Mutating a minibinder against a Sulfuricurvum cytochrome c

The target was a class I cytochrome c from Sulfuricurvum.

Target sequence: MMKKLLVLSVLGVSALCAADGAKLFGAKCAECHGGDGKDVSISGKAIAGDAATLTKLVGYKNGSFGGEQKATMQGSIAGLSDDDLKAIAAHVGTLK

Starting binder sequence: MERVDRAFRIILRNSIALAESAKAKGMSREKRASLIDALEREMRIVFKRLAPELSDEDFEEFLAEFRRQYADQFAEFESLALN

In silico complex, binder last:
């Protein structure tokens, strides 16, 4: 059954990408936003649970979105792929 | 002022990463040079957020000392932004 074997391979790759969201958040975001996404002291606003996170991250990456700290945010995600941004956004969406 | 120093270190690191990315993508020197102004503007915003009781003169003094402490990193940033 070729389809079942291919699905397992895709799931393996997807599991690697999905597992990186919390790790990427910790490495790239938490130092300014807090581990729970609620630290406002550096960032100025809480991001925990924000459903628009992916749209905002994509906007930062391409320069179409940004506020008072646009350059800092662009720099924090400069080397990340679109899949990395999706993983971060999924993690942020789970924060309370 | 430990939180301000930490915030400035993060802003500088991320500004270097942005300048490096912009240069690798072929952004013009004129456009990359604007990142120098952006760094100072963003540091001022964070300084006022973290230490709202301090003056603009206090910011300038802290930034001058920070620039001396992290001179190598600032040189790297300015090289990427201006060259």
């Amino acid at each position: 059954m070729m389809k079942k074997l291919l699905v397992l391979s895709v799931l393996g790759v997807s599991a690697l990408c999905a597992a990186d969201g919390a790790k990427l958040f910790g490495a790239k975001c938490a130092e300014c936003h807090g581990g729970d996404g609620k630290d406002v002291s550096i960032s100025g606003k809480a991001i925990a649970g924000d459903a628009a996170t992916l749209t905002k991250l994509v906007g930062y990456k391409n320069g179409s979105f940004g506020g008072e700290q646009k350059a800092t945010m662009q720099g924090s995600i400069a080397g990340l792929s679109d899949d990395d941004l999706k993983a971060i956004a999924a993690h942020v969406g789970t924060l309370k | 002022m430990e939180r301000v120093d930490r915030a400035f270190r993060i802003i500088l690191r991320n500004s270097i990463a942005l300048a490096e990315s912009a240069k690798a993508k072929g952004m013009s020197r004129e456009k990359r040079a604007s990142l120098i102004d952006a760094l100072e503007r963003e540091m001022r915003i964070v300084f006022k957020r973290l230490a709202p009781e301090l003056s603009d003169e206090d910011f300038e003094e802290f930034l001058a000392e920070f620039r001396r402490q992290y001179a190598d990193q600032f040189a790297e940033f300015e090289s990427l932004a201006l060259n």

All structures and binding outcomes here were computed, and none was measured.

The first design was R3Y+L18D+R49L. On the binder's first helix, R3 hydrogen-bonded to the target's S41 and L18 lay against its A71 and Q74. On the second helix, R49 touched the target's S41–G44 loop, hydrogen-bonded to I42's backbone and Q69, and formed a salt bridge with E68. Predicted binding dropped far below that of the start, and no reliable complex emerged. Leucine cannot make arginine's polar bonds and aspartate suits a greasy contact poorly, so several losses may have added up.

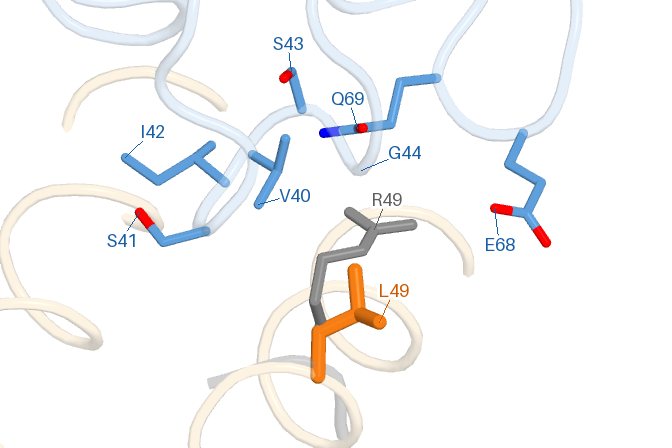
R49L, overlaid on the earlier pose, near the target's V40–G44, E68 and Q69, with the old side chain gray, the new one orange and target residues blue. Here and below, any dashes link polar atoms that lie close in one sampled model; the discussion ignores those that don't recur across predictions.

Next came I11Q+E42D+R49K. The binder's I11 only grazed the target's T72, but E42 touched E68, Q69 and A71 and hydrogen-bonded to the K70–T72 backbone and T72's side chain. R49 held the loop as before. The modelled verdict was a severely impaired binder, with no dependable placement. Both charges had been preserved, which suggested that reach and shape mattered too, though I11Q could have contributed.

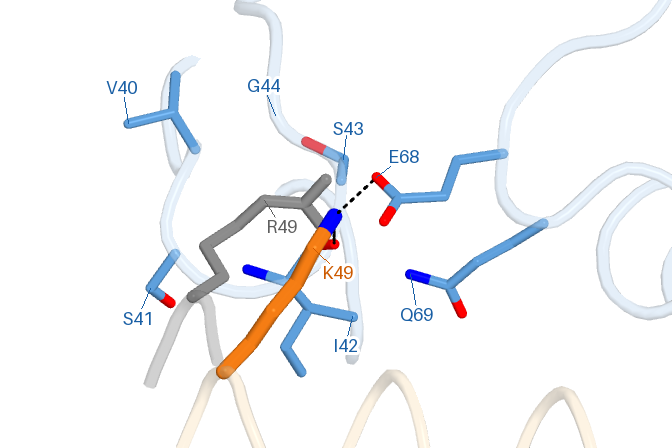
R49K beside the target's V40–G44, E68 and Q69.

A7G+I10L+S15F changed the first helix, where A7 rested on the target's I42, I10 covered its E31 and C32, and S15 had no lasting contact. Predicted affinity was greatly improved, making this the best design so far. F15 now lay against the target's A71 and T72, L10 kept the isoleucine's partners, and G7 only brushed I42. The binder's R3 lost its bond to the target's S41, and R49 also left that residue. Extra nonpolar surface buried by the phenyl ring was a plausible cause, but the mutations were not separated.

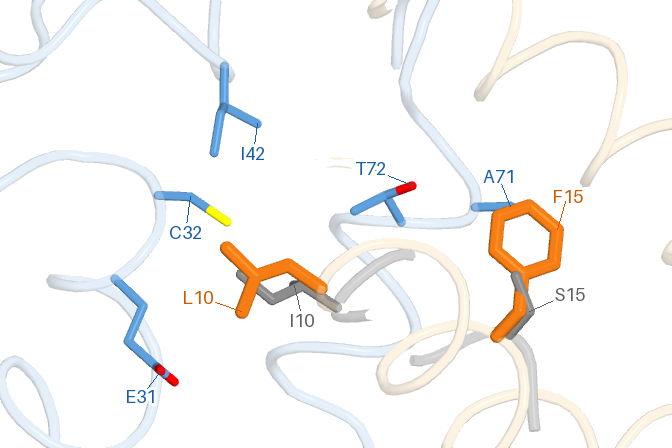
I10L and S15F with the target's E31, C32, I42, A71 and T72.

R6S+L18N+L50V was then made on that new base. R6 hydrogen-bonded to the target's E31 backbone, L18 touched its A71 and Q74, and L50 leaned on its S41. The computed outcome was a decline in binding. S6 made no stable contact and V50 scarcely reached S41, while N18 hydrogen-bonded to the A71 backbone and Q74 and touched G75. Those new bonds apparently did not make up for the lost reach and nonpolar contact.

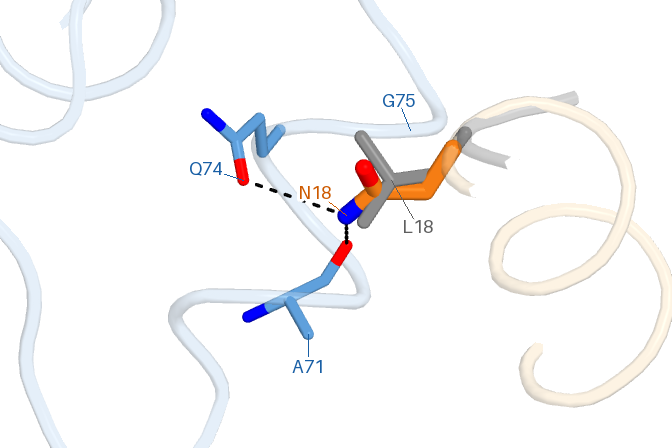
L18N beside the target's A71, Q74 and G75.

F15D+I45G replaced the ring resting on the target's A71 and T72 and the second-helix isoleucine touching its E68. The modelled complex was much weaker, and its arrangement was uncertain. Aspartate put a charge where nonpolar surface had been, while glycine removed a side chain and may have loosened the helix. Either could have been responsible.

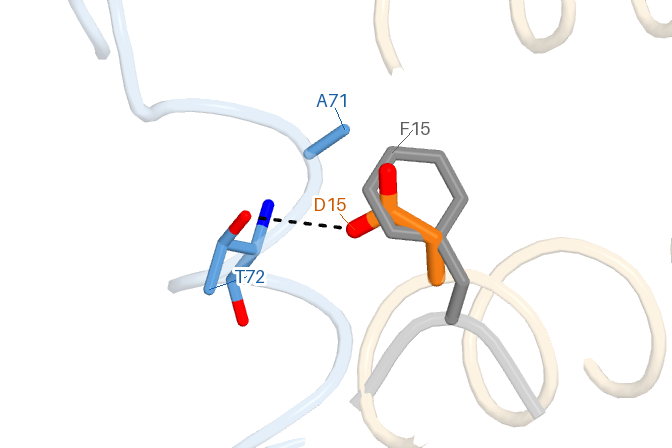
F15D beside the target's A71 and T72.

In G7S+L10E, the glycine had been just within reach of the target's I42, and the leucine had covered its E31 and C32. The variant was expected to fall far short of the best design so far, and it found no credible binding position. A glutamate facing the target's E31 would bring like charges together, making L10E the likelier cause.

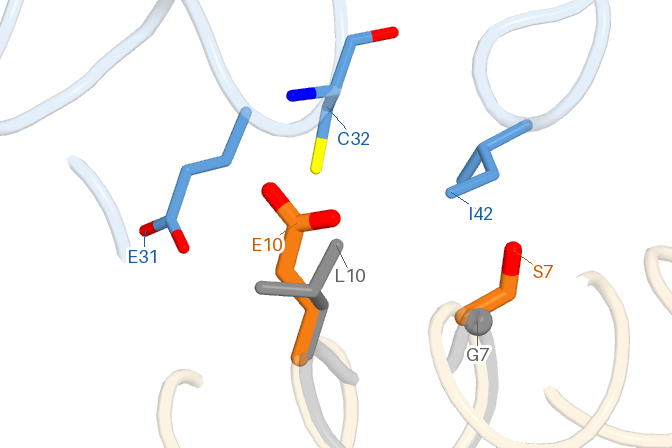
L10E and G7S, overlaid on the earlier pose, near the target's E31, C32 and I42.

S21F+E42N altered a first-helix serine that skimmed the target's A78 and the glutamate bonded to its K70–T72 backbone. Predicted binding dropped steeply. F21 settled against the target's A78 and G79, and the binder's I45 gained contact with Q69. N42 hydrogen-bonded to the target's T72 and E68 backbone, but the bonds to the K70–T72 backbone were gone. That stretch begins a helix, where free backbone NH groups welcome a carboxylate, so a shorter, neutral amide was probably a poor substitute.

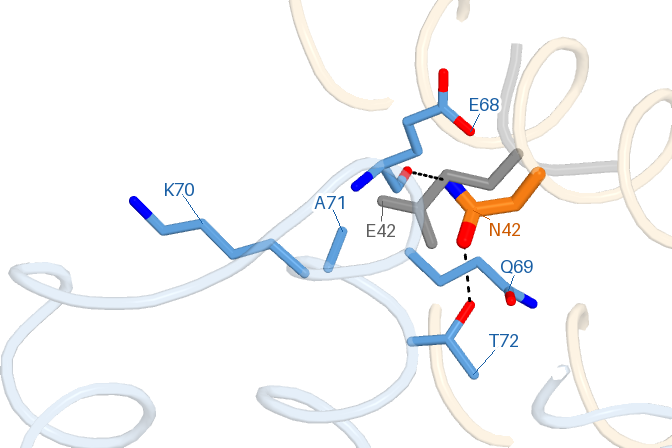
E42N beside the target's E68–T72.

L10I+N14F restored the original isoleucine over the target's E31 and C32 and replaced an asparagine nestled against its T72, G75 and S76. The prediction was an impaired binder. Both new residues kept the same partners, so the contacts did not explain the loss. The ring may have been too bulky at 14, or leucine may have fitted better at 10.

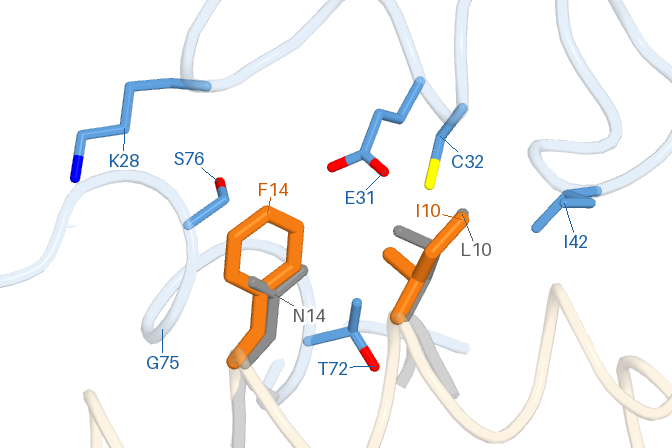
N14F and L10I with the target's K28, E31, C32, I42, T72, G75 and S76.

G7K+L18N changed the glycine near the target's I42 and the leucine against its A71 and Q74. Modelled affinity was compromised. K7 touched I42, hydrogen-bonded to the target's E31 backbone and formed a salt bridge with its D39, and N18 again bonded to A71 and Q74. Among other shifts, the binder's R6 lost its bond to E31 and R49 its bond to Q69. The new polar contacts may simply have displaced old ones. Both designs carrying L18N had also done worse, hinting that leucine suited that spot.

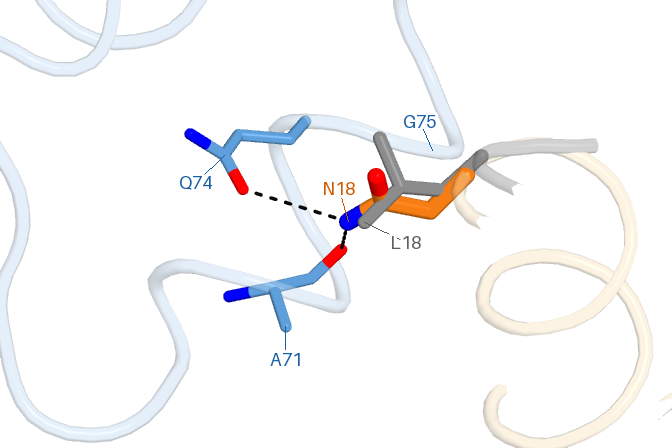
L18N with the target's A71, Q74 and G75.

M43H+L54K changed a residue in the binder's second helix and another in the following loop, neither in regular contact with the target. The computed outcome was an improvement, and this became the best design so far. H43 and K54 made no regular contact either, and the binder's F15 lost its touch on the target's T72. The contacts did not account for the gain, although an effect on the binder's own fold was possible.

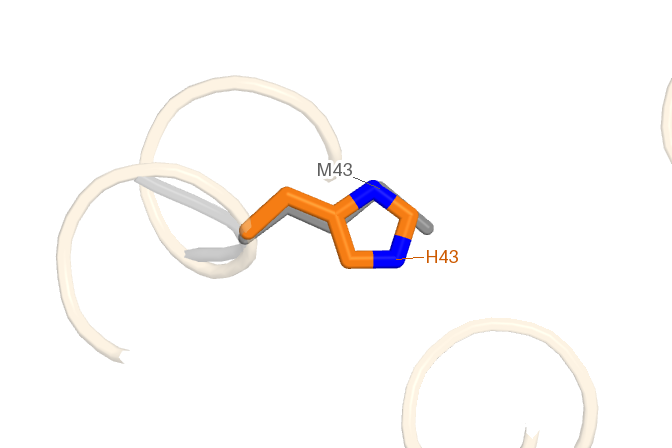
M43H, with no target residue close enough to be drawn.

R3H+I45V was built on top of that. By then R3 only grazed the target's S41, while I45 still touched its E68. The predicted complex was tighter, so both mutations were carried forward into the new best design so far. H3 had no persistent contact, and V45 kept the contact with E68. Neither the long arginine nor isoleucine's extra carbon seemed necessary, but the source of the gain was unclear.

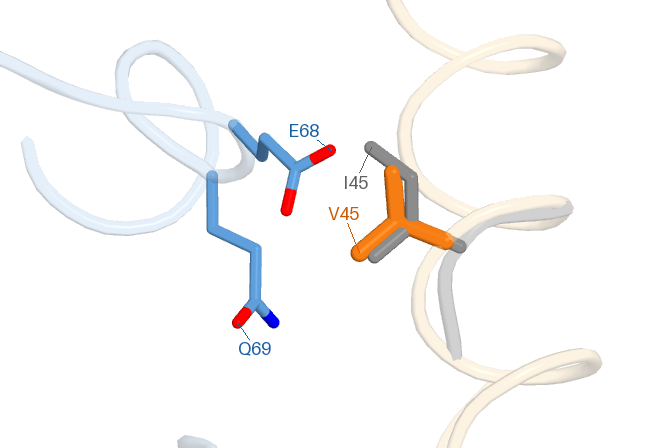
I45V beside the target's E68 and Q69.

R6I+R49E+L50P replaced R6, bonded to the target's E31 backbone, R49, which touched its G44 and bonded to I42's backbone and Q69, and L50, resting on its S41. The variant was expected to bind far less well than the best design so far, and could not be placed reliably. Isoleucine offers no side-chain hydrogen bond, glutamate would put negative charge near the target's E68, and proline tends to break helices, so any of them might have done the damage.

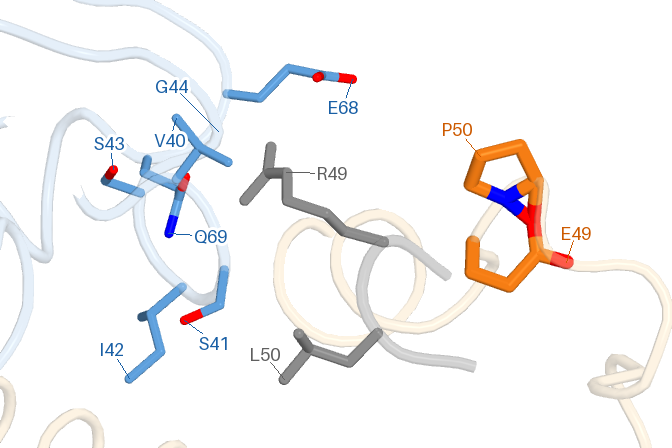
R49E and L50P, overlaid on the earlier pose, near the target's V40–G44, E68 and Q69.

In R13H+S21A+L50V, the arginine had formed a salt bridge with the target's E31, the serine had skimmed its A78, and the leucine had met its S41. Binding fell sharply in the model. H13 lost the salt bridge, A21 and V50 made only faint contact, and the binder's N14 lost a hydrogen bond to the target's T72 backbone. Histidine is shorter and mostly neutral, so the missing charge pair was a likely factor, though L50V had also appeared in an earlier losing design.

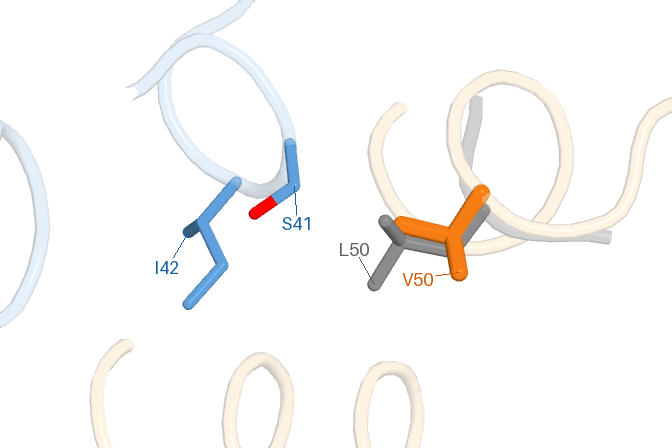
L50V beside the target's S41 and I42.

E42D+R49K revisited the glutamate bonded to the target's K70–T72 backbone and the arginine bonded to its I42 and Q69, this time leaving the binder's I11 alone. The predicted verdict was a greatly impaired binder. D42 still bonded to the target's T72 but no longer to K70 or A71. K49 bonded to the target's S43 backbone instead of I42, kept Q69 and formed a salt bridge with E68. The pair was therefore costly even without I11Q, probably because the shorter aspartate could not span the helix end, although lysine's share remained unknown.

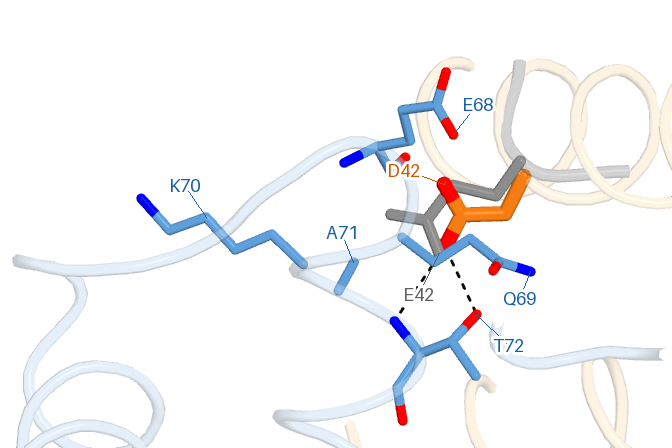
E42D beside the target's E68–T72.

L10N+I11K swapped the leucine over the target's E31 and C32 and an isoleucine lightly touching its Q69 and T72. Computed affinity was heavily compromised, with no trustworthy complex. Asparagine is close to leucine in size but polar, so the likely problem was lost hydrophobic contact, perhaps compounded by a lysine at the edge of the interface.

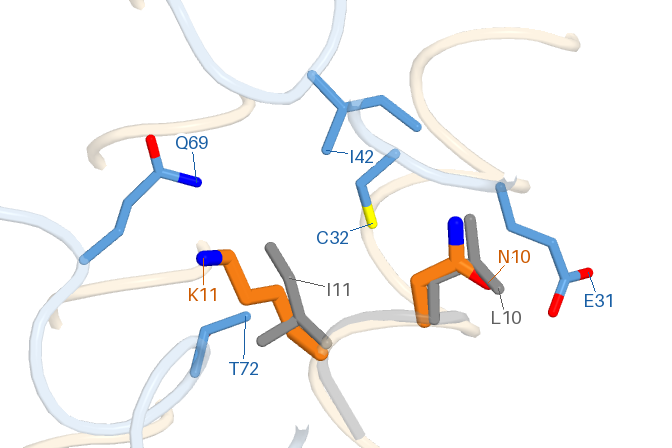
L10N and I11K, overlaid on the earlier pose, near the target's E31, C32, I42, Q69 and T72.

L10G+L50F changed that same leucine over the target's E31 and C32, along with the one on its S41. The modelled outcome was a large decline. G10 left C32 and hardly reached E31, while F50 kept the S41 contact. The binder's R6 came to touch the target's I42, and N14 lost its bond to the T72 backbone. Removing the side chain at 10 probably left a gap that a larger residue at 50 could not offset.

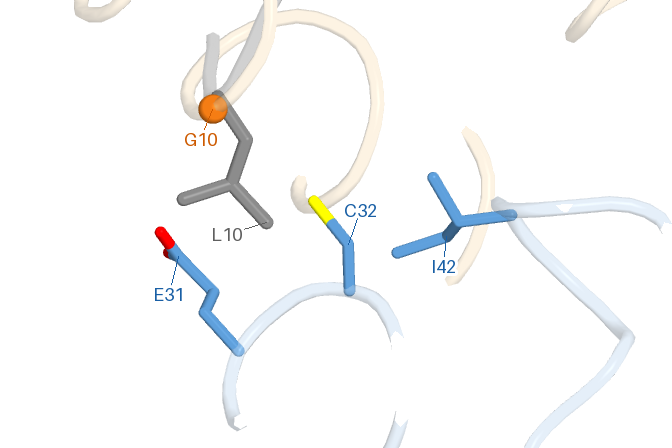
L10G with the target's E31, C32 and I42.

L10K+E42N replaced both the leucine covering the target's E31 and C32 and the glutamate holding its K70–T72 backbone. The predicted complex was far weaker and had no settled arrangement. Lysine might in principle have paired with the target's E31, but any such benefit was apparently outweighed by losing the leucine, the carboxylate or both.

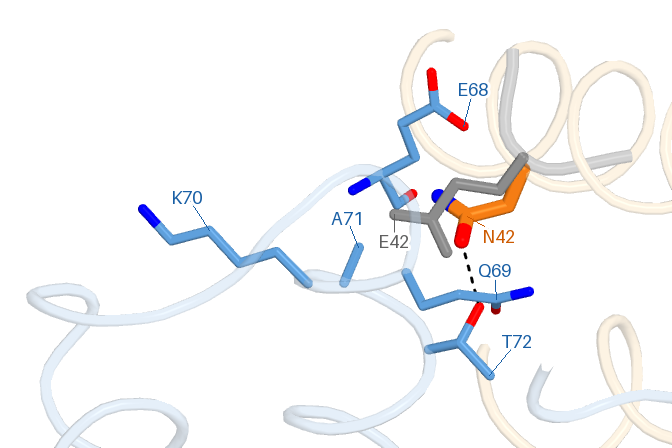
E42N with the target's E68–T72.

The best design overall was the one reached with R3H+I45V, carrying R3H+A7G+I10L+S15F+M43H+I45V+L54K relative to the start. It was predicted to bind far better than the starting binder, with a confidently modelled interface.

Final binder sequence: MEHVDRGFRLILRNFIALAESAKAKGMSREKRASLIDALEREHRVVFKRLAPEKSDEDFEEFLAEFRRQYADQFAEFESLALN

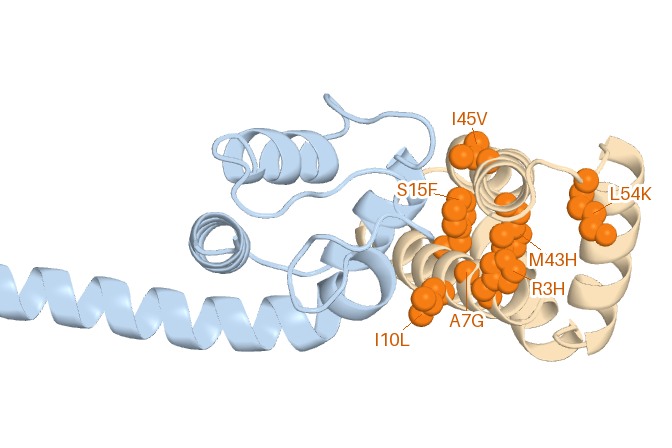
The whole final complex, with the target pale blue, the binder pale orange and side chains that differ from the start as orange spheres.

Since mutations always came in groups, the preferences at single positions were inferences. On the binder's first helix, the predictions favored leucine at 10 over the target's E31 and C32, phenylalanine at 15 against its A71 and T72, and leucine at 18 against its A71 and Q74. Around these nonpolar contacts, they favored arginines at 6 and 13 to engage the target's E31 backbone and charge, and a compact asparagine at 14 by its T72, G75 and S76.

On the second helix, they favored glutamate at 42 to reach the target's K70–T72 backbone and arginine at 49 to link its I42 and Q69. Valine was enough at 45 against the target's E68, and leucine suited 50 against its S41.

The predictions argued against polar or charged residues at binder positions 10, 15 and 18, glycine at 10 or 45, and proline at 50. Every design that replaced the binder's E42 or R49 was predicted to bind far worse, even with the charge preserved, and new hydrogen bonds or salt bridges did not rescue designs that gave up established contacts.